# An antibody Fv on the helical face of antitermination protein Q

The binder covered a largely helical surface of bacteriophage antitermination protein Q from Salmonella enterica, where a stretch of nonpolar side chains and glycines lay between acidic residues.

Target sequence: HTYMNHMLICEYLWLQMHDRLRASRKRITDDMTGNLIALAGIMTWNAGQLMSGKENAEIFAPSYAAQEIGVSDKAWWKSYKKHWKFMYDKCAELDLNALEKLMKKI

Starting antibody Fv: VH: EVQLVQSGAEVKEPGSSVKVSCKASGGSLRYYAISWVRQAPGQGLEWMGVIIEVFGYTNYAQKFQGRVTITADESTTTVYMELSSLRSDDTALYYCARTSNIFPGSGFGDNGFDPWGQGTLVTVSS VL: AIRMTQSPSSLSASVGDRVTITCRASQSIRSYLNWYQQKPGKAPKVLIYGASNLQSGVPSRFSGSGSGTDFTLTISRLQPEDFATYYCQQDRSRLYSFGGGTKVEIK

Modelled complex:
């Protein structure tokens, strides 16, 4: 996977997230916006690993994603986890076979 | 290979504004972060702000909040930095630089600030 | 914002010396630290990224180490072309910041 392919997937996820946030009419801070963009990038890496076709492809867990964007466990649970799941589900729409292989390990 | 070419030197009066351009050749800026960094004579590097065009995202150092605006023009592959209410201590060499650490821990786009523009000298007369 | 404190602010050294420059972050930046070299009249050039990864084309006498808050740039055998100013910079946050710089001068 190339840098541009990863950026195109990230752009897709962000567009989906942006539309979801507008539909909710909830206001978010600039800091949260930056964090959500970072999460889209992390989820895009996961999507690329799953699309590589490797059965044991290394992906970022939710706890790692929380650590990478620098939010507390409390903030993650209250404010970010639902958006992470939303982006995960959007990636599943792109490549269900790779995501199904990962889910069997859980 | 992407190169960043900046607009020419400017001499400005106190209280005025300056708008510096940073044009890419050899590639698009849409999917990269572009930062502005300045350096006053004999001084260190001072980060001013960043734009990530694809996400419509900007962020600015607190020191420059309210005075700096960073924008992009996709059709010309150009990023602009505008600094208002100029004063003599804004005299500096202003650089644009590509930053690509958008995906922490992934290894993609993680090479620090590279490339840099050639710099634009802005002199604010006292 | 994450403050980067660099020391020393300047040093004098001879060709062949081992030079060590330190950088401290006000909070953990894990390994999200870059080192730059700047010569007079030139834009900075990245030497080290991710605390310890040598940029392509940079001589192996340059090395970086550290994680968390304390970082070191080492030049194992100083060469005439290494007299320059060196900066650390964190990219843990999208509010990037630079250290104050270290000028390496000929003794």
């Amino acid at each position: 996977h190339t840098y541009m392919n990863h950026m195109l997937i990230c752009e897709y996820l962000w567009l989906q997230m942006h539309d979801r946030l507008r539909a909710s009419r909830k206001r978010i801070t600039d800091d949260m916006t930056g964090n959500l963009i970072a999460l889209a990038g992390i989820m895009t890496w996961n999507a690329g690993q799953l699309m590589s076709g490797k059965e044991n492809a290394e992906i970022f867990a939710p706890s790692y994603a929380a650590q990478e964007i620098g939010v507390s466990d409390k903030a993650w649970w209250k404010s970010y986890k639902k958006h992470w799941k939303f982006m995960y589900d959007k990636c599943a729409e792109l490549d269900l076979n790779a995501l199904e292989k990962l889910m069997k390990k859980i | 290979e992407v190169q960043l070419v900046q607009s020419g030197a400017e001499v400005k009066e106190p209280g005025s504004s300056v708008k510096v351009s940073c044009k890419a050749s050899g590639g698009s800026l849409r999917y990269y972060a572009i930062s502005w960094v300045r350096q006053a004579p004999g001084q260190g590097l001072e980060w001013m702000g960043v734009i990530i065009e694809v996400f419509g995202y900007t962020n600015y150092a607190q020191k420059f909040q309210g005075r700096v605006t960073i924008t992009a023009d996709e059709s010309t592959t150009t990023v602009y930095m505008e600094l208002s209410s100029l004063r003599s201590d804004d005299t500096a060499l202003y650089y644009c630089a590509r930053t690509s650490n958008i995906f922490p821990g992934s290894g993609f786009g993680d090479n620090g600030f590279d490339p840099w523009g050639q710099g634009t000298l802005v002199t604010v007369s006292s | 914002a994450i403050r980067m404190t660099q020391s020393p602010s300047s040093l004098s050294a001879s060709v062949g010396d081992r030079v060590t420059i330190t950088c401290r972050a006000s909070q953990s930046i894990r390994s999200y630290l870059n080192w730059y070299q700047q010569k007079p009249g030139k834009a900075p050039k990245v030497l080290i990224y991710g605390a310890s990864n040598l940029q392509s084309g940079v001589p192996s006498r340059f090395s970086g180490s550290g994680s968390g808050t304390d970082f070191t740039l080492t030049i194992s055998r100083l060469q005439p072309e290494d007299f320059a100013t060196y900066y650390c910079q964190q990219d843990r946050s999208r509010l990037y910041s630079f250290g104050g710089g270290t000028k390496v001068e000929i003794k």

Numbering is sequential along each chain. All structures and binding effects were predictions, made by evaluating modelled interfaces rather than by experiment.

At the start, heavy CDR1 lay along the target's Tyr3 to Glu11, heavy CDR2 covered Trp14 and Ile37, and heavy CDR3 reached Gly41 and Trp45. The light chain met the target's Gly34, Gln67 and Glu68. Each step was compared with the best design so far, called the reference.

## Heavy CDR3 and its neighbouring loops

Step 1 changed heavy isoleucine 102 to leucine and heavy serine 106 to threonine, both in CDR3, and was predicted to boost binding. Ser106 had only grazed the target's Trp45, whereas threonine packed against Ile42, Trp45 and Phe60, plausibly helped by its extra methyl group. Position 102 remained at the edge of contact. Heavy Phe55 also gained a backbone hydrogen bond to the target's Trp14, and heavy Tyr57 reached Thr33. Neither mutation was tested alone, and both entered the reference.

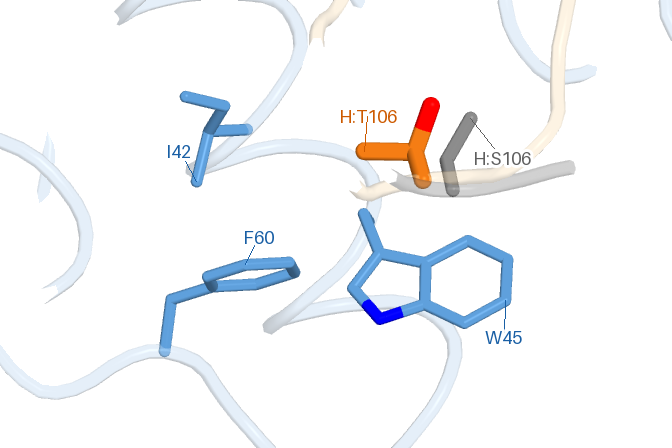
Heavy serine 106 to threonine beside target Ile42, Trp45 and Phe60, with the old side chain gray, the new one orange and target residues blue. Only one of the repeated predictions is pictured each time, with dashes for its possible hydrogen bonds; the text goes by what most predictions agree on, which may be fewer bonds.

Step 2 combined heavy tyrosine 31 to leucine, heavy phenylalanine 108 to serine and light arginine 92 to glutamate. Predicted affinity fell sharply, and the mutations were dropped. Tyr31 had packed along the target's Met4, Met7, Leu8 and Glu11 and hydrogen-bonded to Glu11. Phe108 had covered His6, Trp45 and the target's N-terminus, while Arg92 had bonded to the backbone of Gln67 and Glu68. The variant could not be placed reliably, but losing aromatic surface and putting a negative charge near Glu68 were plausible costs.

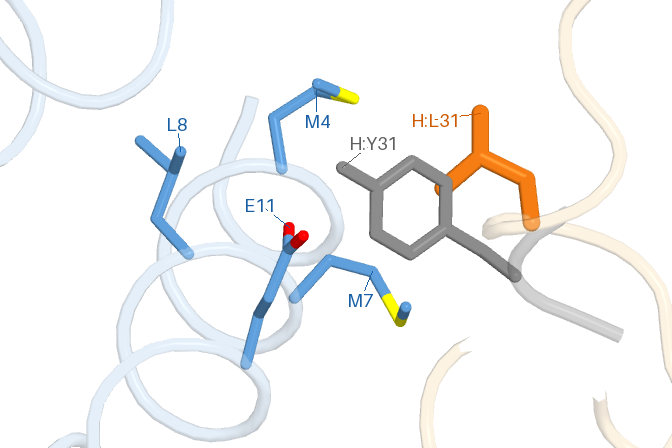
Heavy tyrosine 31 to leucine, with target Met4, Met7, Leu8 and Glu11.

## The edges of the interface

In step 3, heavy glutamate 53 to proline and light arginine 94 to lysine were expected to reduce affinity. Position 53, in CDR2, made no lasting contact in either form. Arg94, in light CDR3, had packed on the target's Gly34 and hydrogen-bonded to Asn35; lysine, with fewer hydrogen-bond donors, only brushed Gly34 and Ala38. Heavy Asn59 gained packing on the target's Asp30, but the reference stayed unchanged.

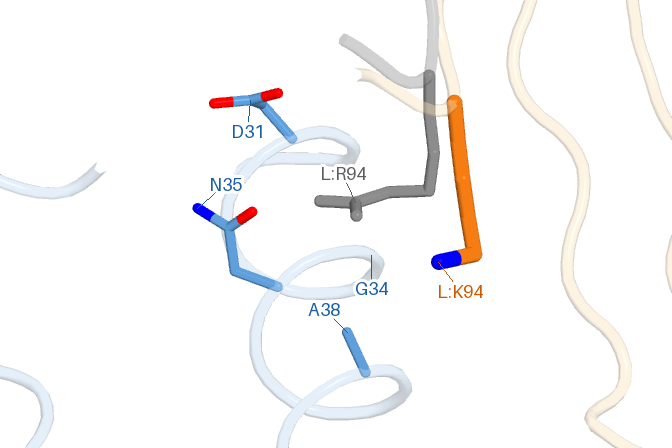
Light arginine 94 to lysine, with target Asp31, Gly34, Asn35 and Ala38.

Step 4 made three heavy-chain mutations: serine 28 to glycine, threonine 99 to serine and aspartate 110 to asparagine. The variant outperformed the reference in silico and replaced it. None of these CDR1 and CDR3 positions touched the target steadily before or after, so contacts did not explain the gain.

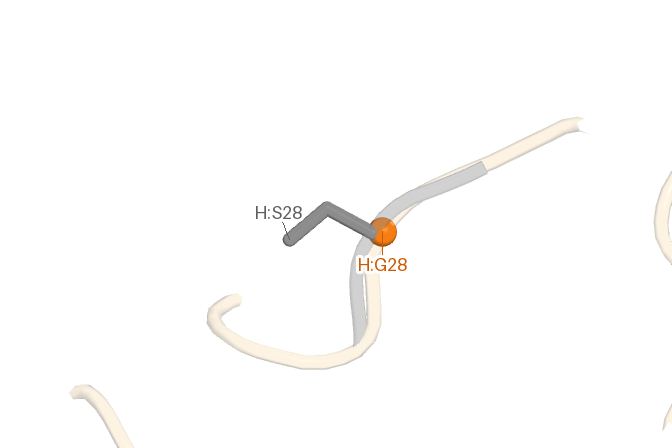
Heavy serine 28 to glycine, with no target residue near enough to draw.

Step 5 repeated heavy glutamate 53 to proline and light arginine 94 to lysine, adding light leucine 95 to proline. This design was predicted to bind more tightly, and all three mutations were carried forward. Arg94 had been touching the target's Asp31, Gly34 and Asn35, yet none of the new residues made a steady contact. Heavy Phe103 also lost packing on the target's Cys10, Ile37 and Ala38. Proline restricts the backbone, so Pro95 may have favored a useful loop shape. However, the reference had changed since step 3, so the comparison did not isolate it.

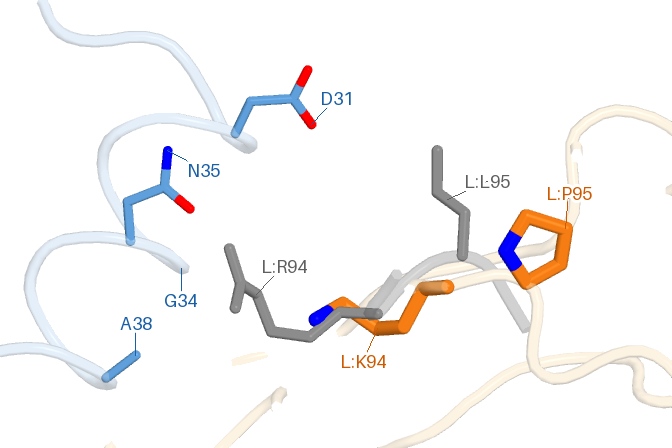
Light arginine 94 to lysine and leucine 95 to proline, with target Asp31, Gly34, Asn35 and Ala38.

## The surface around Tyr3 and Trp45

Step 6 changed heavy tyrosine 32 to tryptophan, leucine 102 to histidine and threonine 106 to tyrosine, and was predicted to diminish binding greatly. Thr106 no longer had a steady contact in the reference, and tyrosine there reached the target's His6 and Trp45. However, Trp32 lost the packing on Tyr3, and His102 lost leucine's faint contacts. Heavy Tyr31 and Phe55 also shed contacts with the target's first helix, suggesting that the bulkier rings disturbed the fit. The variant was set aside.

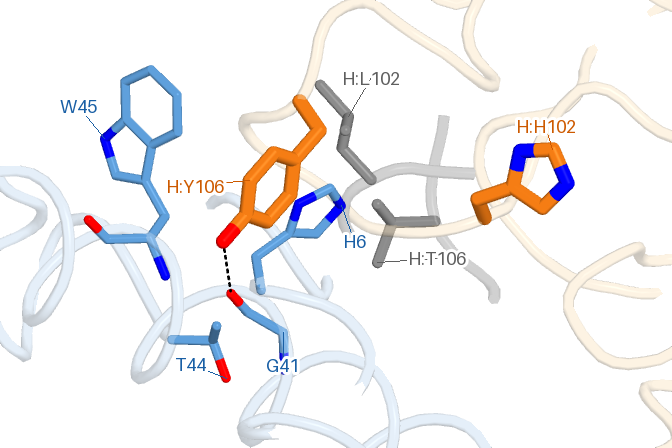
Heavy threonine 106 to tyrosine and leucine 102 to histidine near target His6, Gly41, Thr44 and Trp45, with the old binder laid onto the new pose.

With heavy glycine 107 to phenylalanine, heavy phenylalanine 108 to leucine and light arginine 30 to leucine, step 7 underperformed by a wide margin in silico and was not kept. Phe107 found no stable partner, and Leu108 packed on the target's His6 where phenylalanine had packed on Trp45. Light Leu30, being uncharged, could not maintain arginine's salt bridge to the target's Glu68. Either loss may have mattered, as may the loss of glycine's flexibility.

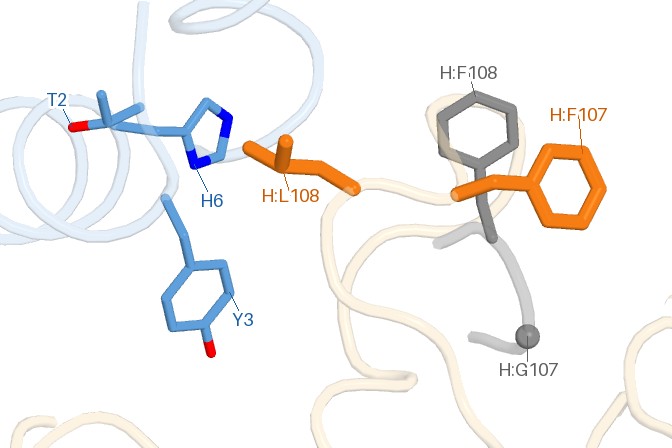
Heavy phenylalanine 108 to leucine and glycine 107 to phenylalanine near target Thr2, Tyr3 and His6, with the old binder laid onto the new pose.

## Heavy CDR1 and CDR2

Step 8 introduced heavy arginine 30 to isoleucine, tyrosine 31 to glutamine and serine 100 to arginine. Predicted affinity decreased steeply, leaving the reference in place. Ile30 lost the salt bridge to the target's Glu11. Gln31 kept the backbone hydrogen bond to Tyr3 and the packing on Met4, but lost Met7, Leu8 and Glu11. Arg100 gave up serine's contact with Tyr3. Heavy CDR1 thus lost both its polar hold on Glu11 and much of its nonpolar cover, a likely source of the decline.

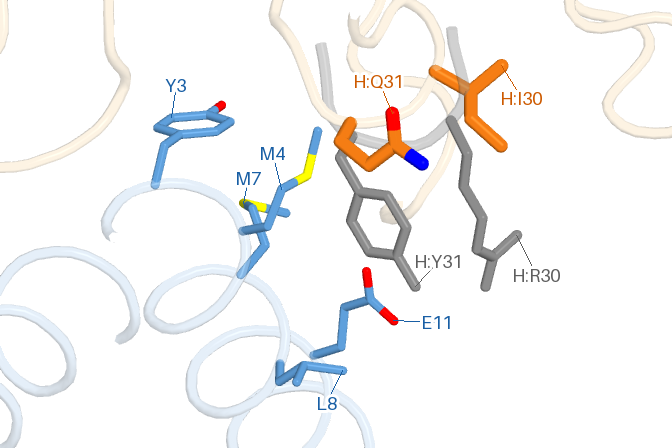
Heavy tyrosine 31 to glutamine and arginine 30 to isoleucine, with target Tyr3, Met4, Met7, Leu8 and Glu11.

Heavy tyrosine 57 to asparagine and asparagine 101 to leucine, in step 9, were expected to reduce affinity severely and were discarded. Tyr57 had rested on the target's Thr33, Gly34 and Ile37, while Asn101 had no steady contact. Glycine leaves a flat patch on a helix that a ring can cover, and asparagine was probably too small and polar to do so. No dependable pose emerged to check this.

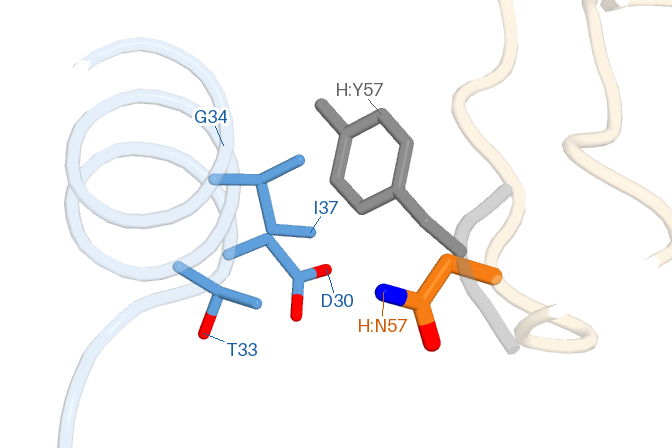
Heavy tyrosine 57 to asparagine near target Asp30, Thr33, Gly34 and Ile37, with the variant laid onto the earlier design's pose.

Step 10 changed heavy tyrosine 31 to tryptophan, heavy tyrosine 32 to arginine and light tyrosine 32 to histidine. The variant was predicted to bind far more weakly and was rejected. These tyrosines had engaged the target's Met4-to-Glu11 stretch, Tyr3 and Glu68, respectively. Tryptophan and histidine remain aromatic but lack the hydroxyl that can donate a hydrogen bond to glutamate. That explanation stayed tentative because the pose was uncertain.

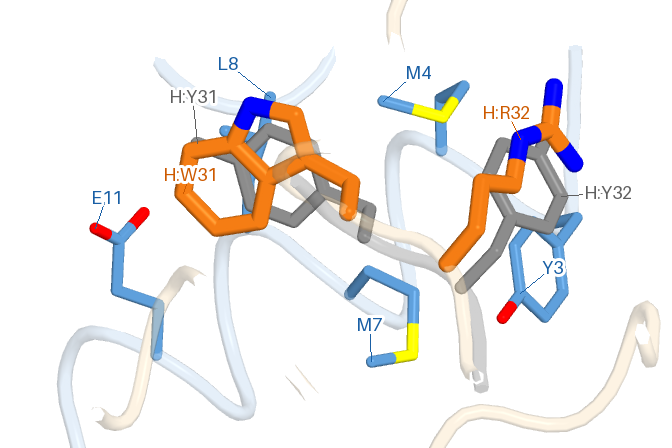
Heavy tyrosine 31 to tryptophan and tyrosine 32 to arginine near target Tyr3, Met4, Met7, Leu8 and Glu11, with the variant laid onto the earlier design's pose.

## The CDR3 loops and surrounding contacts

In step 11, heavy asparagine 101 to arginine, threonine 106 to isoleucine and glycine 107 to lysine were predicted to diminish binding substantially. None of the original residues had a steady contact, nor did Arg101. Ile106 packed on the target's Gly41, and Lys107 packed on Trp45 and formed a salt bridge with Glu58. These gains did not explain the outcome, though replacing glycine may have strained the loop. The reference stood.

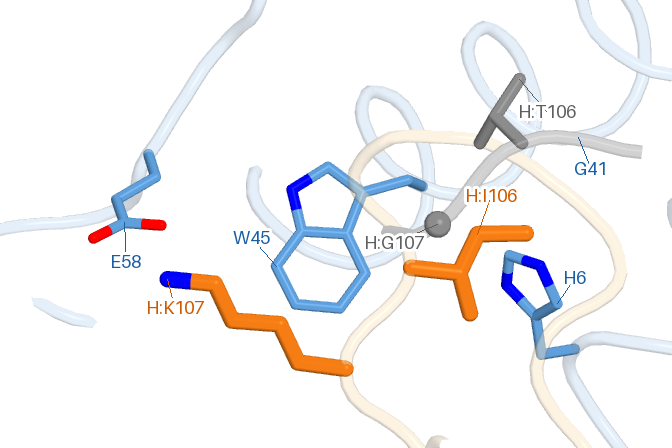
Heavy threonine 106 to isoleucine and glycine 107 to lysine near target His6, Gly41, Trp45 and Glu58, with the old binder laid onto the new pose.

Step 12, with heavy tyrosine 57 to tryptophan, asparagine 101 to serine and leucine 102 to tyrosine, badly underperformed in silico and was abandoned. No trustworthy pose was obtained. Larger rings may have crowded the target's Thr33, Gly34 and Ile37 under Tyr57, or Tyr3 and Gly41 beside Leu102. As in step 9, positions 57 and 101 changed together, so their effects could not be separated.

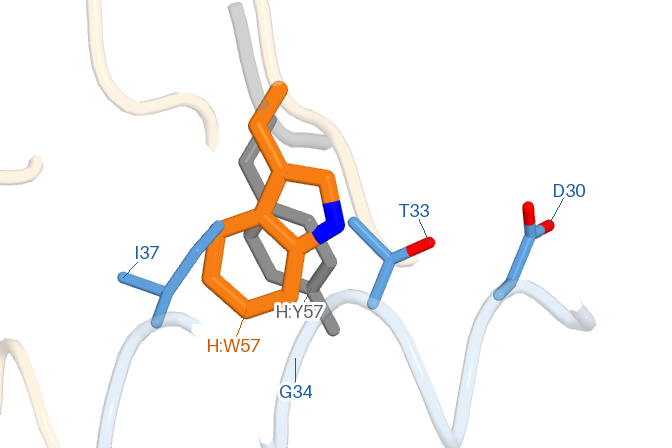
Heavy tyrosine 57 to tryptophan near target Asp30, Thr33, Gly34 and Ile37, with the variant laid onto the earlier design's pose.

Step 13 combined heavy serine 100 to valine, heavy leucine 102 to histidine and light arginine 30 to histidine. Predicted affinity dropped markedly, and none was retained. Val100 still packed on the target's Tyr3, but His102 again made no steady contact. Light His30, shorter than arginine and mostly neutral, only grazed the target's Glu68, and light Tyr32 lost its hydrogen bond there too. New heavy CDR3 packing on the target's Met7, Cys10 and Ile42 apparently did not compensate.

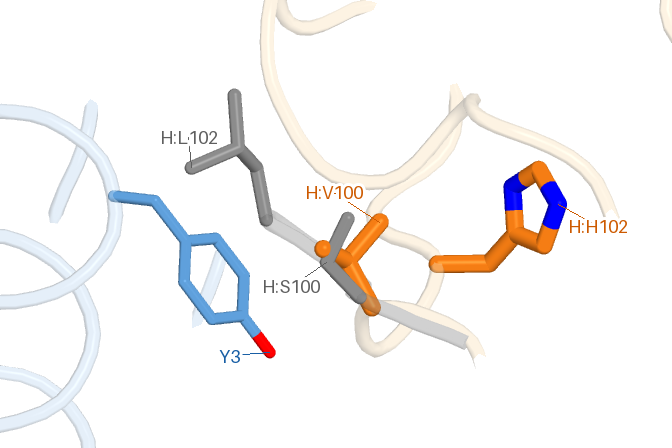
Heavy leucine 102 to histidine and serine 100 to valine near target Tyr3, with the old binder laid onto the new pose.

Step 14 changed heavy tyrosine 31 to phenylalanine, heavy tyrosine 32 to aspartate and light arginine 92 to lysine. It was expected to reduce affinity greatly and was not adopted. Phe31 kept its contacts with the target's Tyr3, Met4 and Met7 but lost Leu8 and, lacking a hydroxyl, the hydrogen bond to Glu11. Heavy positions 32 and 100 both lost Tyr3. Lys92 merely skimmed Gln67, Glu68 and Gly70, where arginine had made backbone hydrogen bonds. Preserving a ring or a charge had not preserved these interactions.

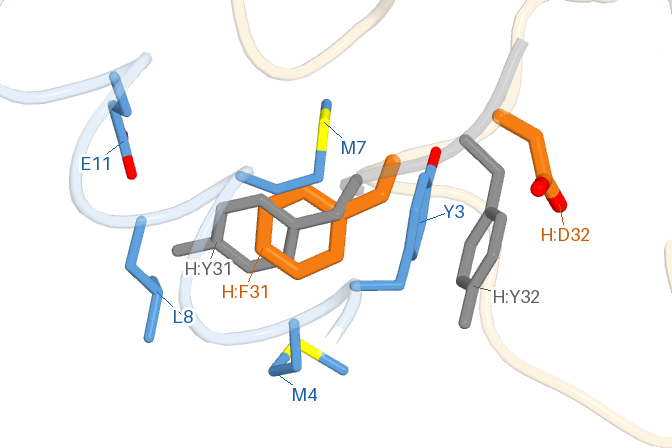
Heavy tyrosine 31 to phenylalanine and tyrosine 32 to aspartate, with target Tyr3, Met4, Met7, Leu8 and Glu11.

Step 15 paired heavy isoleucine 34 to valine with two reversions, light lysine 94 to arginine and proline 95 to leucine. The variant was predicted to bind more weakly and was not kept. Arg94 regained contact with the target's Gly34 and Asn35, while heavy position 34 and light position 95 stayed out of steady contact. The result fitted a benefit from Pro95, although the valine could also have been responsible.

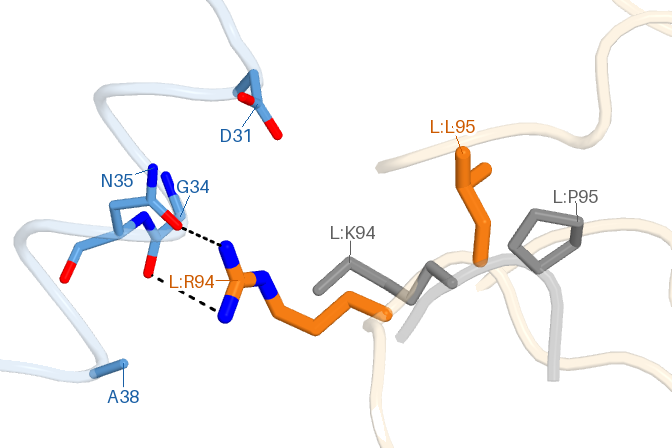
Light lysine 94 to arginine and proline 95 to leucine, with target Asp31, Gly34, Asn35 and Ala38.

## The interface as a whole

The best design came from step 5 and accumulated the mutations of steps 1, 4 and 5. It was predicted to bind far more tightly than the starting Fv, with a confidently modelled interface.

Its sequence: VH: EVQLVQSGAEVKEPGSSVKVSCKASGGGLRYYAISWVRQAPGQGLEWMGVIIPVFGYTNYAQKFQGRVTITADESTTTVYMELSSLRSDDTALYYCARSSNLFPGTGFGNNGFDPWGQGTLVTVSS VL: AIRMTQSPSSLSASVGDRVTITCRASQSIRSYLNWYQQKPGKAPKVLIYGASNLQSGVPSRFSGSGSGTDFTLTISRLQPEDFATYYCQQDRSKPYSFGGGTKVEIK

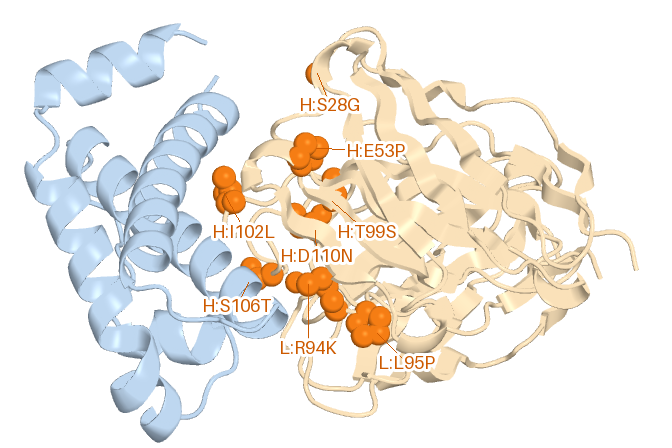
The final complex, with the target pale blue, the binder pale orange and side chains that differ from the start as orange spheres.

The predictions favored aromatic cover on the helices: heavy Tyr31 along the target's Met4, Met7 and Leu8, heavy Tyr32 on Tyr3, heavy Tyr57 over Gly34 and Ile37, and heavy Phe108 on Trp45. Heavy Phe55 and Phe103 also packed on this face but were never varied. Each of the target's Glu11 and Glu68 was met by an arginine and a tyrosine: heavy Arg30 and Tyr31 at the first, light Arg30 and Tyr32 at the second. Light Arg92 added hydrogen bonds to the backbone of Gln67 and Glu68.

Because mutations always came in groups, these preferences remained inferences. The predictions argued against replacing those tyrosines and arginines, even with close relatives, and against putting bulky or charged residues into heavy CDR3. They favored modest changes around the main contacts, including light Lys94 with Pro95, and showed that added contacts alone did not ensure tighter predicted binding.